Designing a nanobody against a DUF2203 family protein

The target is a DUF2203 family protein from a Chloroflexota bacterium. The site of interest is largely helical, with neighbouring loops, and mixes charged and hydrophobic side chains.

Target sequence: MPSDLASRIERFAEMAEDLEAYLDERAELVELFIRRELIEDALRAGAELAAADRARLDAADAKLLRRRRRLLRRFPELFEDRPADVPRVYWWWYLDEGPRVREEPVAGAKER

Starting nanobody: EVQLVESGGGLVQAGGSLRLSCVASGIPVRLSALAWYRQPPGNERDWVATIILRITNYADSVKGRFTVSRDNAKNTLYLQMNSLEPEDTATYYCWDKIDDIWGQGTLVTVSS

Predicted complex (target, then binder):
């Protein structure tokens, strides 16, 4: 039963690692987004992550962002039919809004 | 902990209608990947319908006759079954794909 936070991150990362193989249908991308939301909700509620799990999550998020344009081209209706009241903290729902969806915290503003 | 409880099964005449309910706890059905399956007597469990957010999919054998929906306020998944046929006789199960949790099932018997 993969119901703890680490298991959820592992499953999310598996799906993100091979997006083309797992995202044949729009429903599968929605499933990926739901799994990511459950992770975010746990973190917002104060759950702690081991460093390895944090790294895995960060890599999966980066993969999703890197594939943004492909996802928009393949599943435009997903973003057009986005639930009306999804909080902006769930940035994966807002990939259609361009490069500022996450304020590119990873892409350009990395602390050095 | 996630729990799913089905109800609404019973005996119904061919051509009739029945509405099954699946009450969820431990997950918000609003953002869940939920499905209905059925197991005819002496046979394997067959997929019936899936709902993920607003995306619904149906097995060919039930398209046009069955409708899956949910009531987020009651945290409940529904299966509306119309134009029932004896071949629809089965135990119907609710399934949560995210956590791989099954309900106990509810029996539907369609008599000719």
């Amino acid at each position: 039963m993969p119901s703890d936070l680490a298991s959820r991150i592992e499953r999310f990362a598996e799906m993100a690692e091979d997006l083309e193989a797992y995202l044949d249908e729009r429903a599968e991308l929605v499933e990926l987004f739901i799994r990511r939301e459950l992770i975010e909700d746990a973190l917002r509620a104060g759950a702690e992550l081991a460093a390895a799990d944090r790294a895995r999550l960060d890599a999966a998020d980066a993969k999703l962002l890197r594939r943004r344009r492909r996802l928009l081209r393949r599943f435009p209706e997903l973003f057009e039919d986005r639930p009306a009241d999804v909080p902006r903290v769930y940035w994966w729902w807002y990939l259609d809004e361009g490069p500022r969806v996450r304020e590119e915290p990873v892409a350009g503003a990395k602390e050095r | 902990e996630v729990q799913l409880v089905e109800s609404g099964g019973g005996l119904v005449q061919a051509g009739g209608s029945l509405r099954l309910s699946c009450v969820a706890s431990g997950i918000p059905v609003r953002l869940s990947a939920l499905a209905w399956y059925r197991q005819p007597p002496g046979n394997e469990r067959d997929w019936v319908a899936t709902i993920i957010l607003r995306i619904t999919n149906y097995a060919d054998s039930v398209k046009g006759r069955f409708t899956v929906s949910r009531d987020n306020a009651k945290n409940t998944l529904y299966l509306q079954m119309n134009s029932l046929e004896p071949e629809d006789t089965a135990t119907y199960y609710c399934w949560d794909k995210i956590d791989d949790i099954w309900g106990q099932g509810t029996l539907v018997t369609v008599s000719s």

All structures and binding outcomes here are computed, and none has been tested experimentally. Residues are numbered sequentially along each chain, without an antibody numbering scheme. Each round modifies the best design so far, called the parent sequence. The starting nanobody, 112 residues long, has no reliably modelled position on the target.

Round 1. Does changing the binder's leucine 31 to methionine in CDR1 and lysine 97 to asparagine in CDR3 raise or lower predicted affinity? Result: It lowers it. Neither design docks convincingly, so contacts cannot explain the drop or divide it between the substitutions.

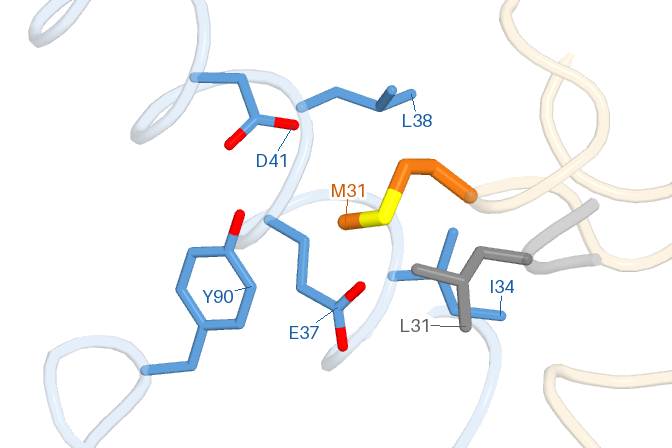
Leucine 31 to methionine near target Ile34, Glu37 and Leu38, with the old side chain gray, the new one orange and target residues blue. Only one of the repeated predictions is pictured each time, with dashes for its possible hydrogen bonds; the text counts only contacts that most of the models share.

Round 2. Is a variant with aspartate 99 to asparagine, in CDR3, expected to keep, gain or lose binding? Result: It is likely to lose binding. The substitution removes a negative charge while preserving shape, but there is no dependable pose to interpret.

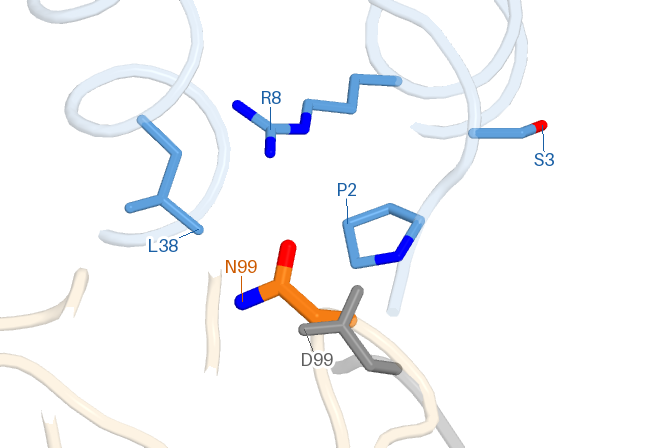
Aspartate 99 to asparagine, with target Pro2, Ser3 and Arg8.

Round 3. If the binder carried leucine 31 to asparagine and isoleucine 98 to tyrosine, in CDR3, would predicted binding get stronger? Result: No, it would weaken. Placement stays uncertain, and neither the small amide nor the aromatic ring can be blamed individually.

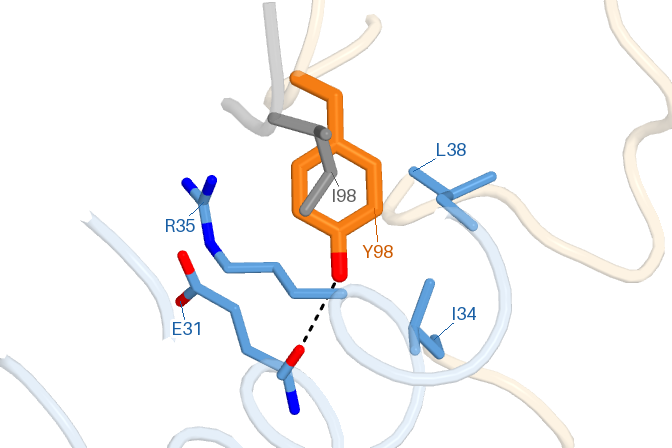
Isoleucine 98 to tyrosine, with target Ile34, Arg35 and Leu38.

Round 4. Does aspartate 100 to leucine, also in CDR3, raise or lower modelled affinity? Result: It lowers it. Trading a charge for a hydrophobic group leaves the binding mode unresolved and the cause unknown.

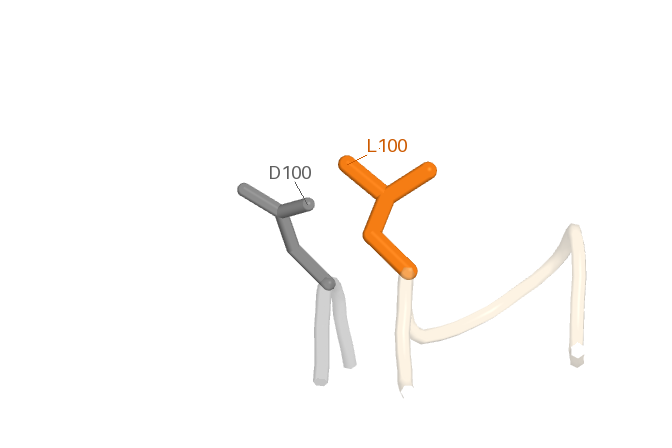
Aspartate 100 to leucine, with no target residue near enough to draw.

Round 5. What is expected of leucine 31 to glycine? Result: It is likely to lose binding. Glycine removes the side chain and loosens the backbone, and the nanobody still finds no clear place on the target.

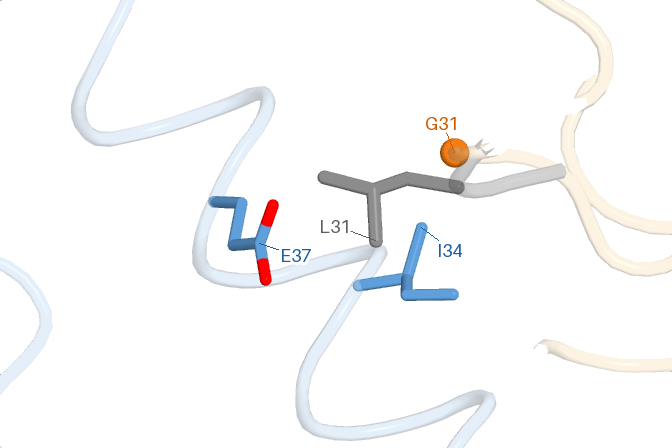
Leucine 31 to glycine, with target Ile34 and Glu37.

Round 6. Would arginine 30 to valine, in CDR1, strengthen predicted binding? Result: No, it would weaken it. A long, positive side chain becomes short and nonpolar, again without trustworthy contacts to compare. The starting design remains the parent sequence.

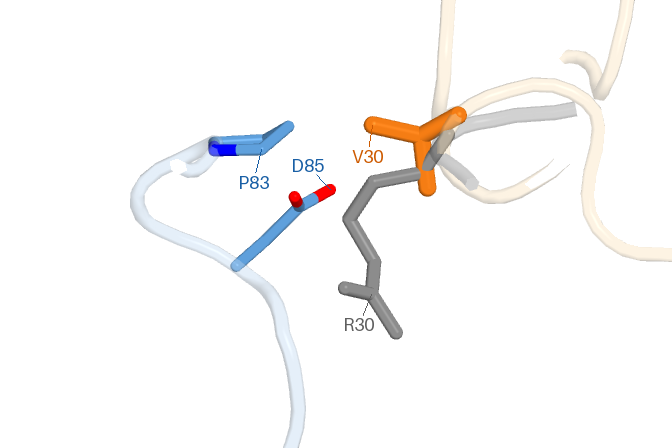
Arginine 30 to valine near target Pro83 and Asp85, with the old binder overlaid on the new pose.

Round 7. Does leucine 31 to glutamine raise or lower predicted affinity? Result: It raises it greatly. A defined pose emerges, in which Gln31 hydrogen-bonds to target Glu37 and Asp41 and rests against Leu38. Glutamine plausibly combines reach with a hydrogen-donating tip: leucine, methionine and glycine lack that tip, while asparagine, tried only alongside another substitution, is shorter. This variant becomes the parent sequence.

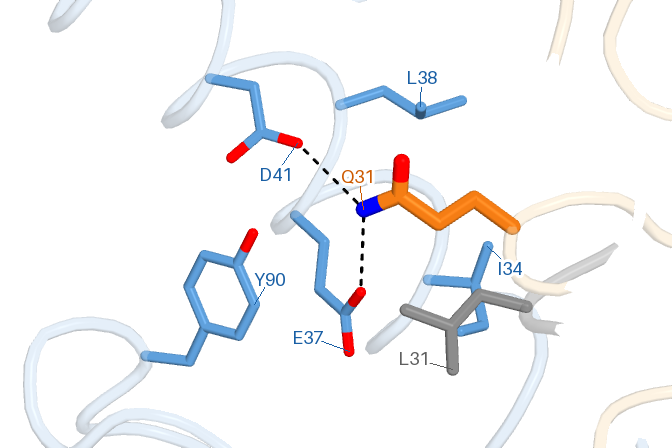
Leucine 31 to glutamine, with target Glu37, Leu38 and Asp41.

Round 8. Is leucine 53 to tyrosine, in CDR2, expected to keep, gain or lose binding? Result: It is likely to lose binding. Tyrosine retains leucine's contacts with target Val30, Ile34 and Trp93 and adds Pro83. However, binder Arg30 loses its salt bridge to Glu37, Ile52 leaves Ile34, and Arg54 loses its hydrogen bond to the Asp81 backbone. The larger ring may displace its neighbours.

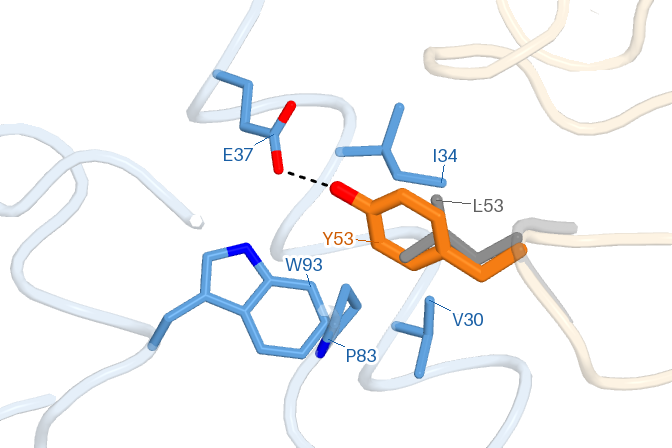
Leucine 53 to tyrosine, with target Val30, Ile34, Pro83 and Trp93.

Round 9. If the binder carried isoleucine 98 to arginine, would modelled binding get stronger? Result: No, it would weaken sharply. Ile98 sits against target Ile34, Arg35 and Leu38, whereas the variant has no reliable pose. A long, positive side chain probably fits poorly on a hydrophobic patch beside another arginine.

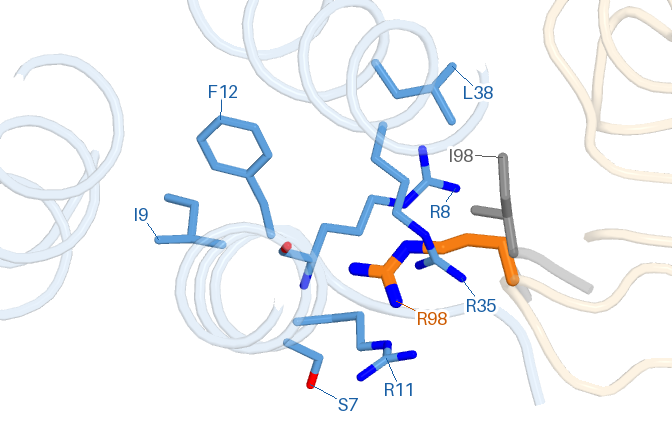
Isoleucine 98 to arginine, overlaid on the earlier design's pose, with target Arg8, Arg11, Arg35 and Leu38.

Round 10. Does serine 32 to arginine, in CDR1, raise or lower predicted affinity? Result: It raises it. Serine only grazes target Ile34. Arginine lies near the similarly charged target Arg8, and binder Ile98 loses its contact with Leu38, so the contacts do not explain the gain. Arg32 joins the parent sequence.

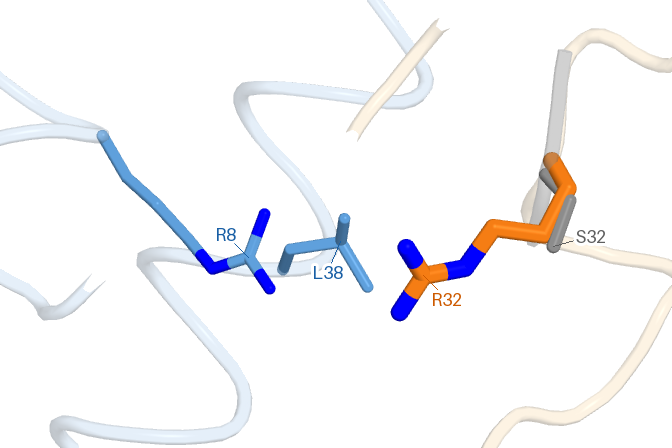
Serine 32 to arginine, with target Arg8 and Leu38.

Round 11. What is expected of isoleucine 52 to proline, in CDR2, together with isoleucine 98 to valine? Result: It is likely to lose much of its binding. In the parent sequence, Ile52 covers target Ala27, Val30, Glu31 and Ile34, and Ile98 touches Arg35. The variant no longer docks convincingly. Proline may distort the loop and valine may reach too little, but their effects cannot be separated.

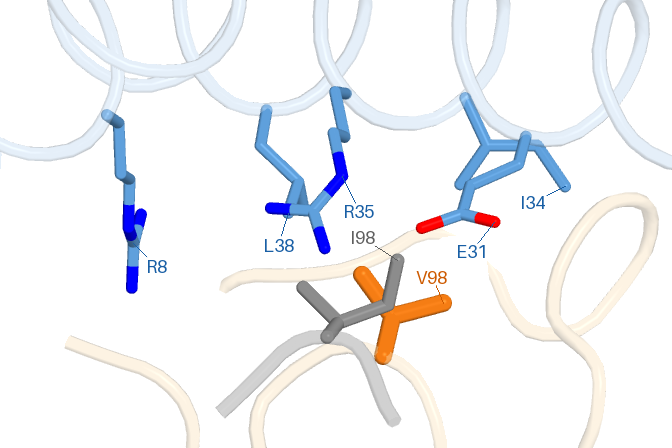
Isoleucine 98 to valine, with target Glu31, Ile34, Arg35 and Leu38.

Round 12. Would arginine 30 to asparagine strengthen predicted binding? Result: No, it would weaken it greatly. Arg30 forms salt bridges with target Glu37 and Asp85, while asparagine makes no lasting contact. Binder Gln31 also loses Glu37, Leu38 and Asp41, and a new backbone hydrogen bond between binder Lys97 and target Arg35 does not compensate. Arginine's length and charge appear to anchor CDR1, which is consistent with valine's earlier showing.

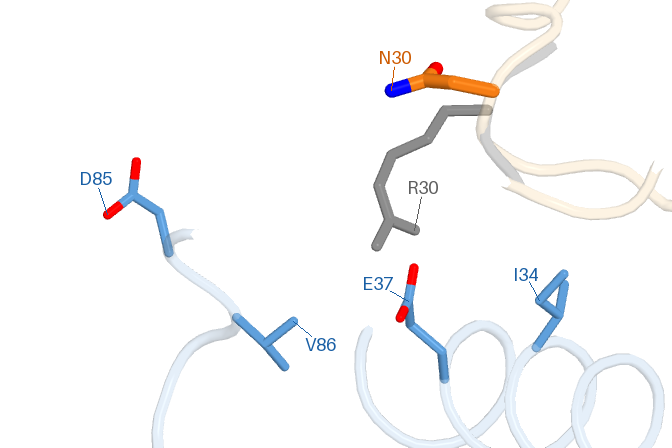
Arginine 30 to asparagine, with target Glu37 and Asp85.

Round 13. Do proline 28 to lysine and alanine 33 to arginine, both in CDR1, raise or lower modelled affinity? Result: They raise it. Position 28 makes no persistent target contact before or after. Arg33 forms salt bridges with target Glu28 and Glu31, where alanine had no stable partner. Binder Ile98 also gains contact with Glu31, though Lys97 approaches the like-charged Arg35. The bridges may help, but neither substitution is tested alone. Both enter the parent sequence.

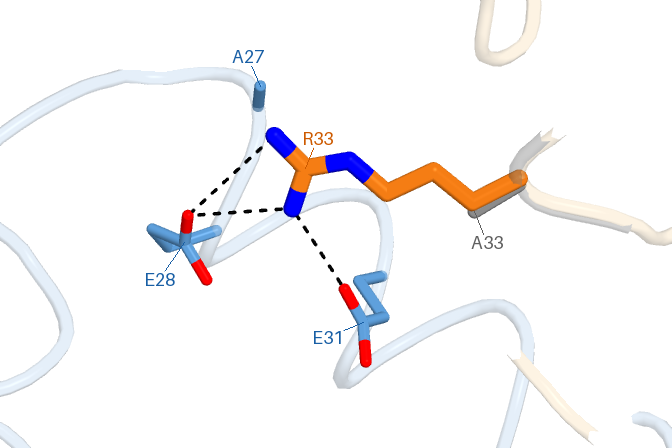
Alanine 33 to arginine, with target Glu28 and Glu31.

Round 14. Is arginine 54 to tyrosine, in CDR2, expected to keep, gain or lose binding? Result: It is likely to keep it. Packing against target Asp81 replaces a hydrogen bond to that residue's backbone, while binder Leu53 loses contact with Ile34 and Lys97 stops packing against Glu31. The hydrogen bond seems replaceable, but with no clear gain, Arg54 stays.

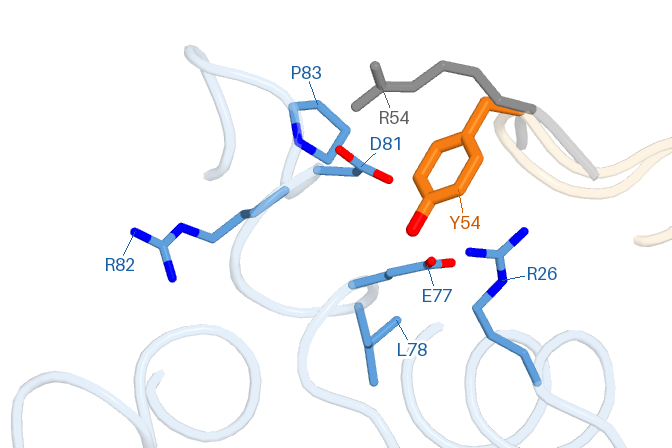
Arginine 54 to tyrosine, with target Asp81, Arg82 and Pro83.

Round 15. If the binder carried arginine 33 to phenylalanine, would predicted binding get stronger? Result: No, it would stay about the same. The ring lies against target Glu31 in place of both salt bridges. Binder Ile98 loses Glu31, but Lys97 is no longer close to Arg35. Positive charge therefore seems optional here, perhaps because broad packing can stand in. The parent sequence keeps Arg33.

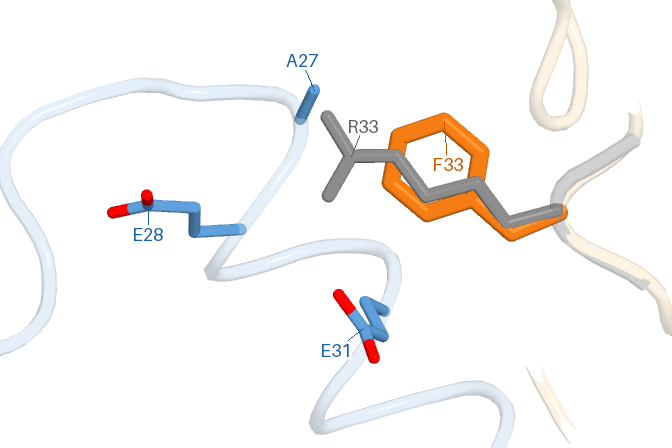
Arginine 33 to phenylalanine, with target Ala27, Glu28 and Glu31.

Round 16. Does arginine 33 to proline raise or lower predicted affinity? Result: It lowers it. Proline also touches target Glu31 and gives up the salt bridges. Binder Ile98 trades Glu31 for Leu38, Lys97 is again clear of Arg35, and Asp99 loses a hydrogen bond to target Ser3. Since phenylalanine is tolerated, proline's small size or rigid backbone is a likelier cause than the missing charge.

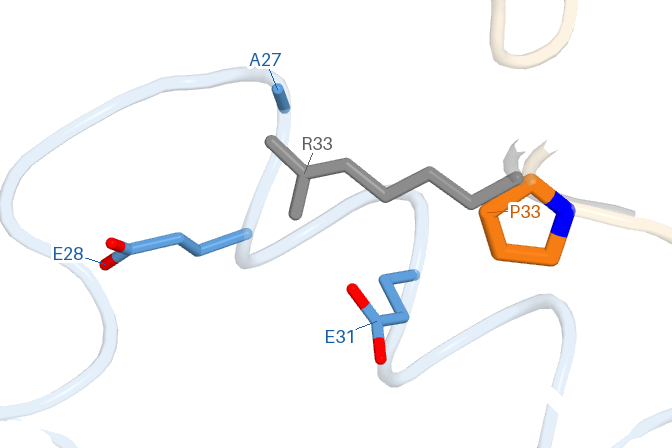
Arginine 33 to proline, with target Ala27, Glu28 and Glu31.

The best design overall comes from round 13 and carries proline 28 to lysine, leucine 31 to glutamine, serine 32 to arginine and alanine 33 to arginine. Its modelled interface is confident, and its predicted binding is far better than the starting nanobody's.

Final sequence: EVQLVESGGGLVQAGGSLRLSCVASGIKVRQRRLAWYRQPPGNERDWVATIILRITNYADSVKGRFTVSRDNAKNTLYLQMNSLEPEDTATYYCWDKIDDIWGQGTLVTVSS

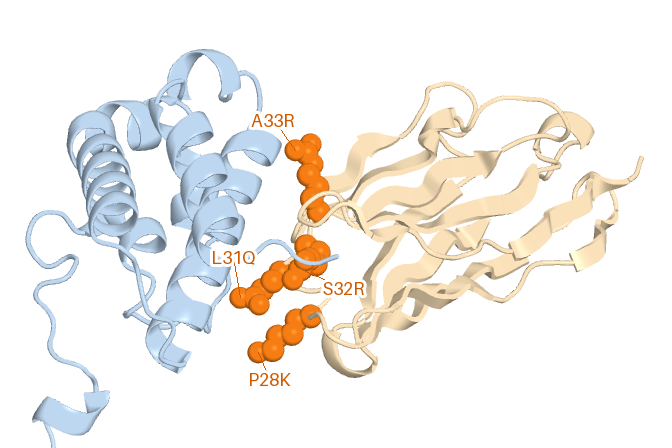
The final complex, with the target pale blue, the binder pale orange and the side chains that differ from the start as orange spheres.

So what does this target want? The predictions favor long hydrogen donors facing its acidic residues: binder Arg30 against Glu37, and Gln31 against Glu37 and Asp41. Beside them, they favor aliphatic packing, with binder Ile52, Leu53 and Ile55 around target Val30, Ile52 and Leu53 also on Ile34, and Ile98 against Glu31 and Arg35. Binder Asp99 supplies a negative charge for target Arg8 and hydrogen bonds to Ser3.

Arginine is favored over serine at binder position 32, for unclear reasons, while position 33 accepts arginine or phenylalanine and position 54 accepts arginine or tyrosine. The predictions argue against shortening Arg30, enlarging Leu53 to tyrosine, placing arginine at 98 or proline at 33, and combining proline at 52 with valine at 98.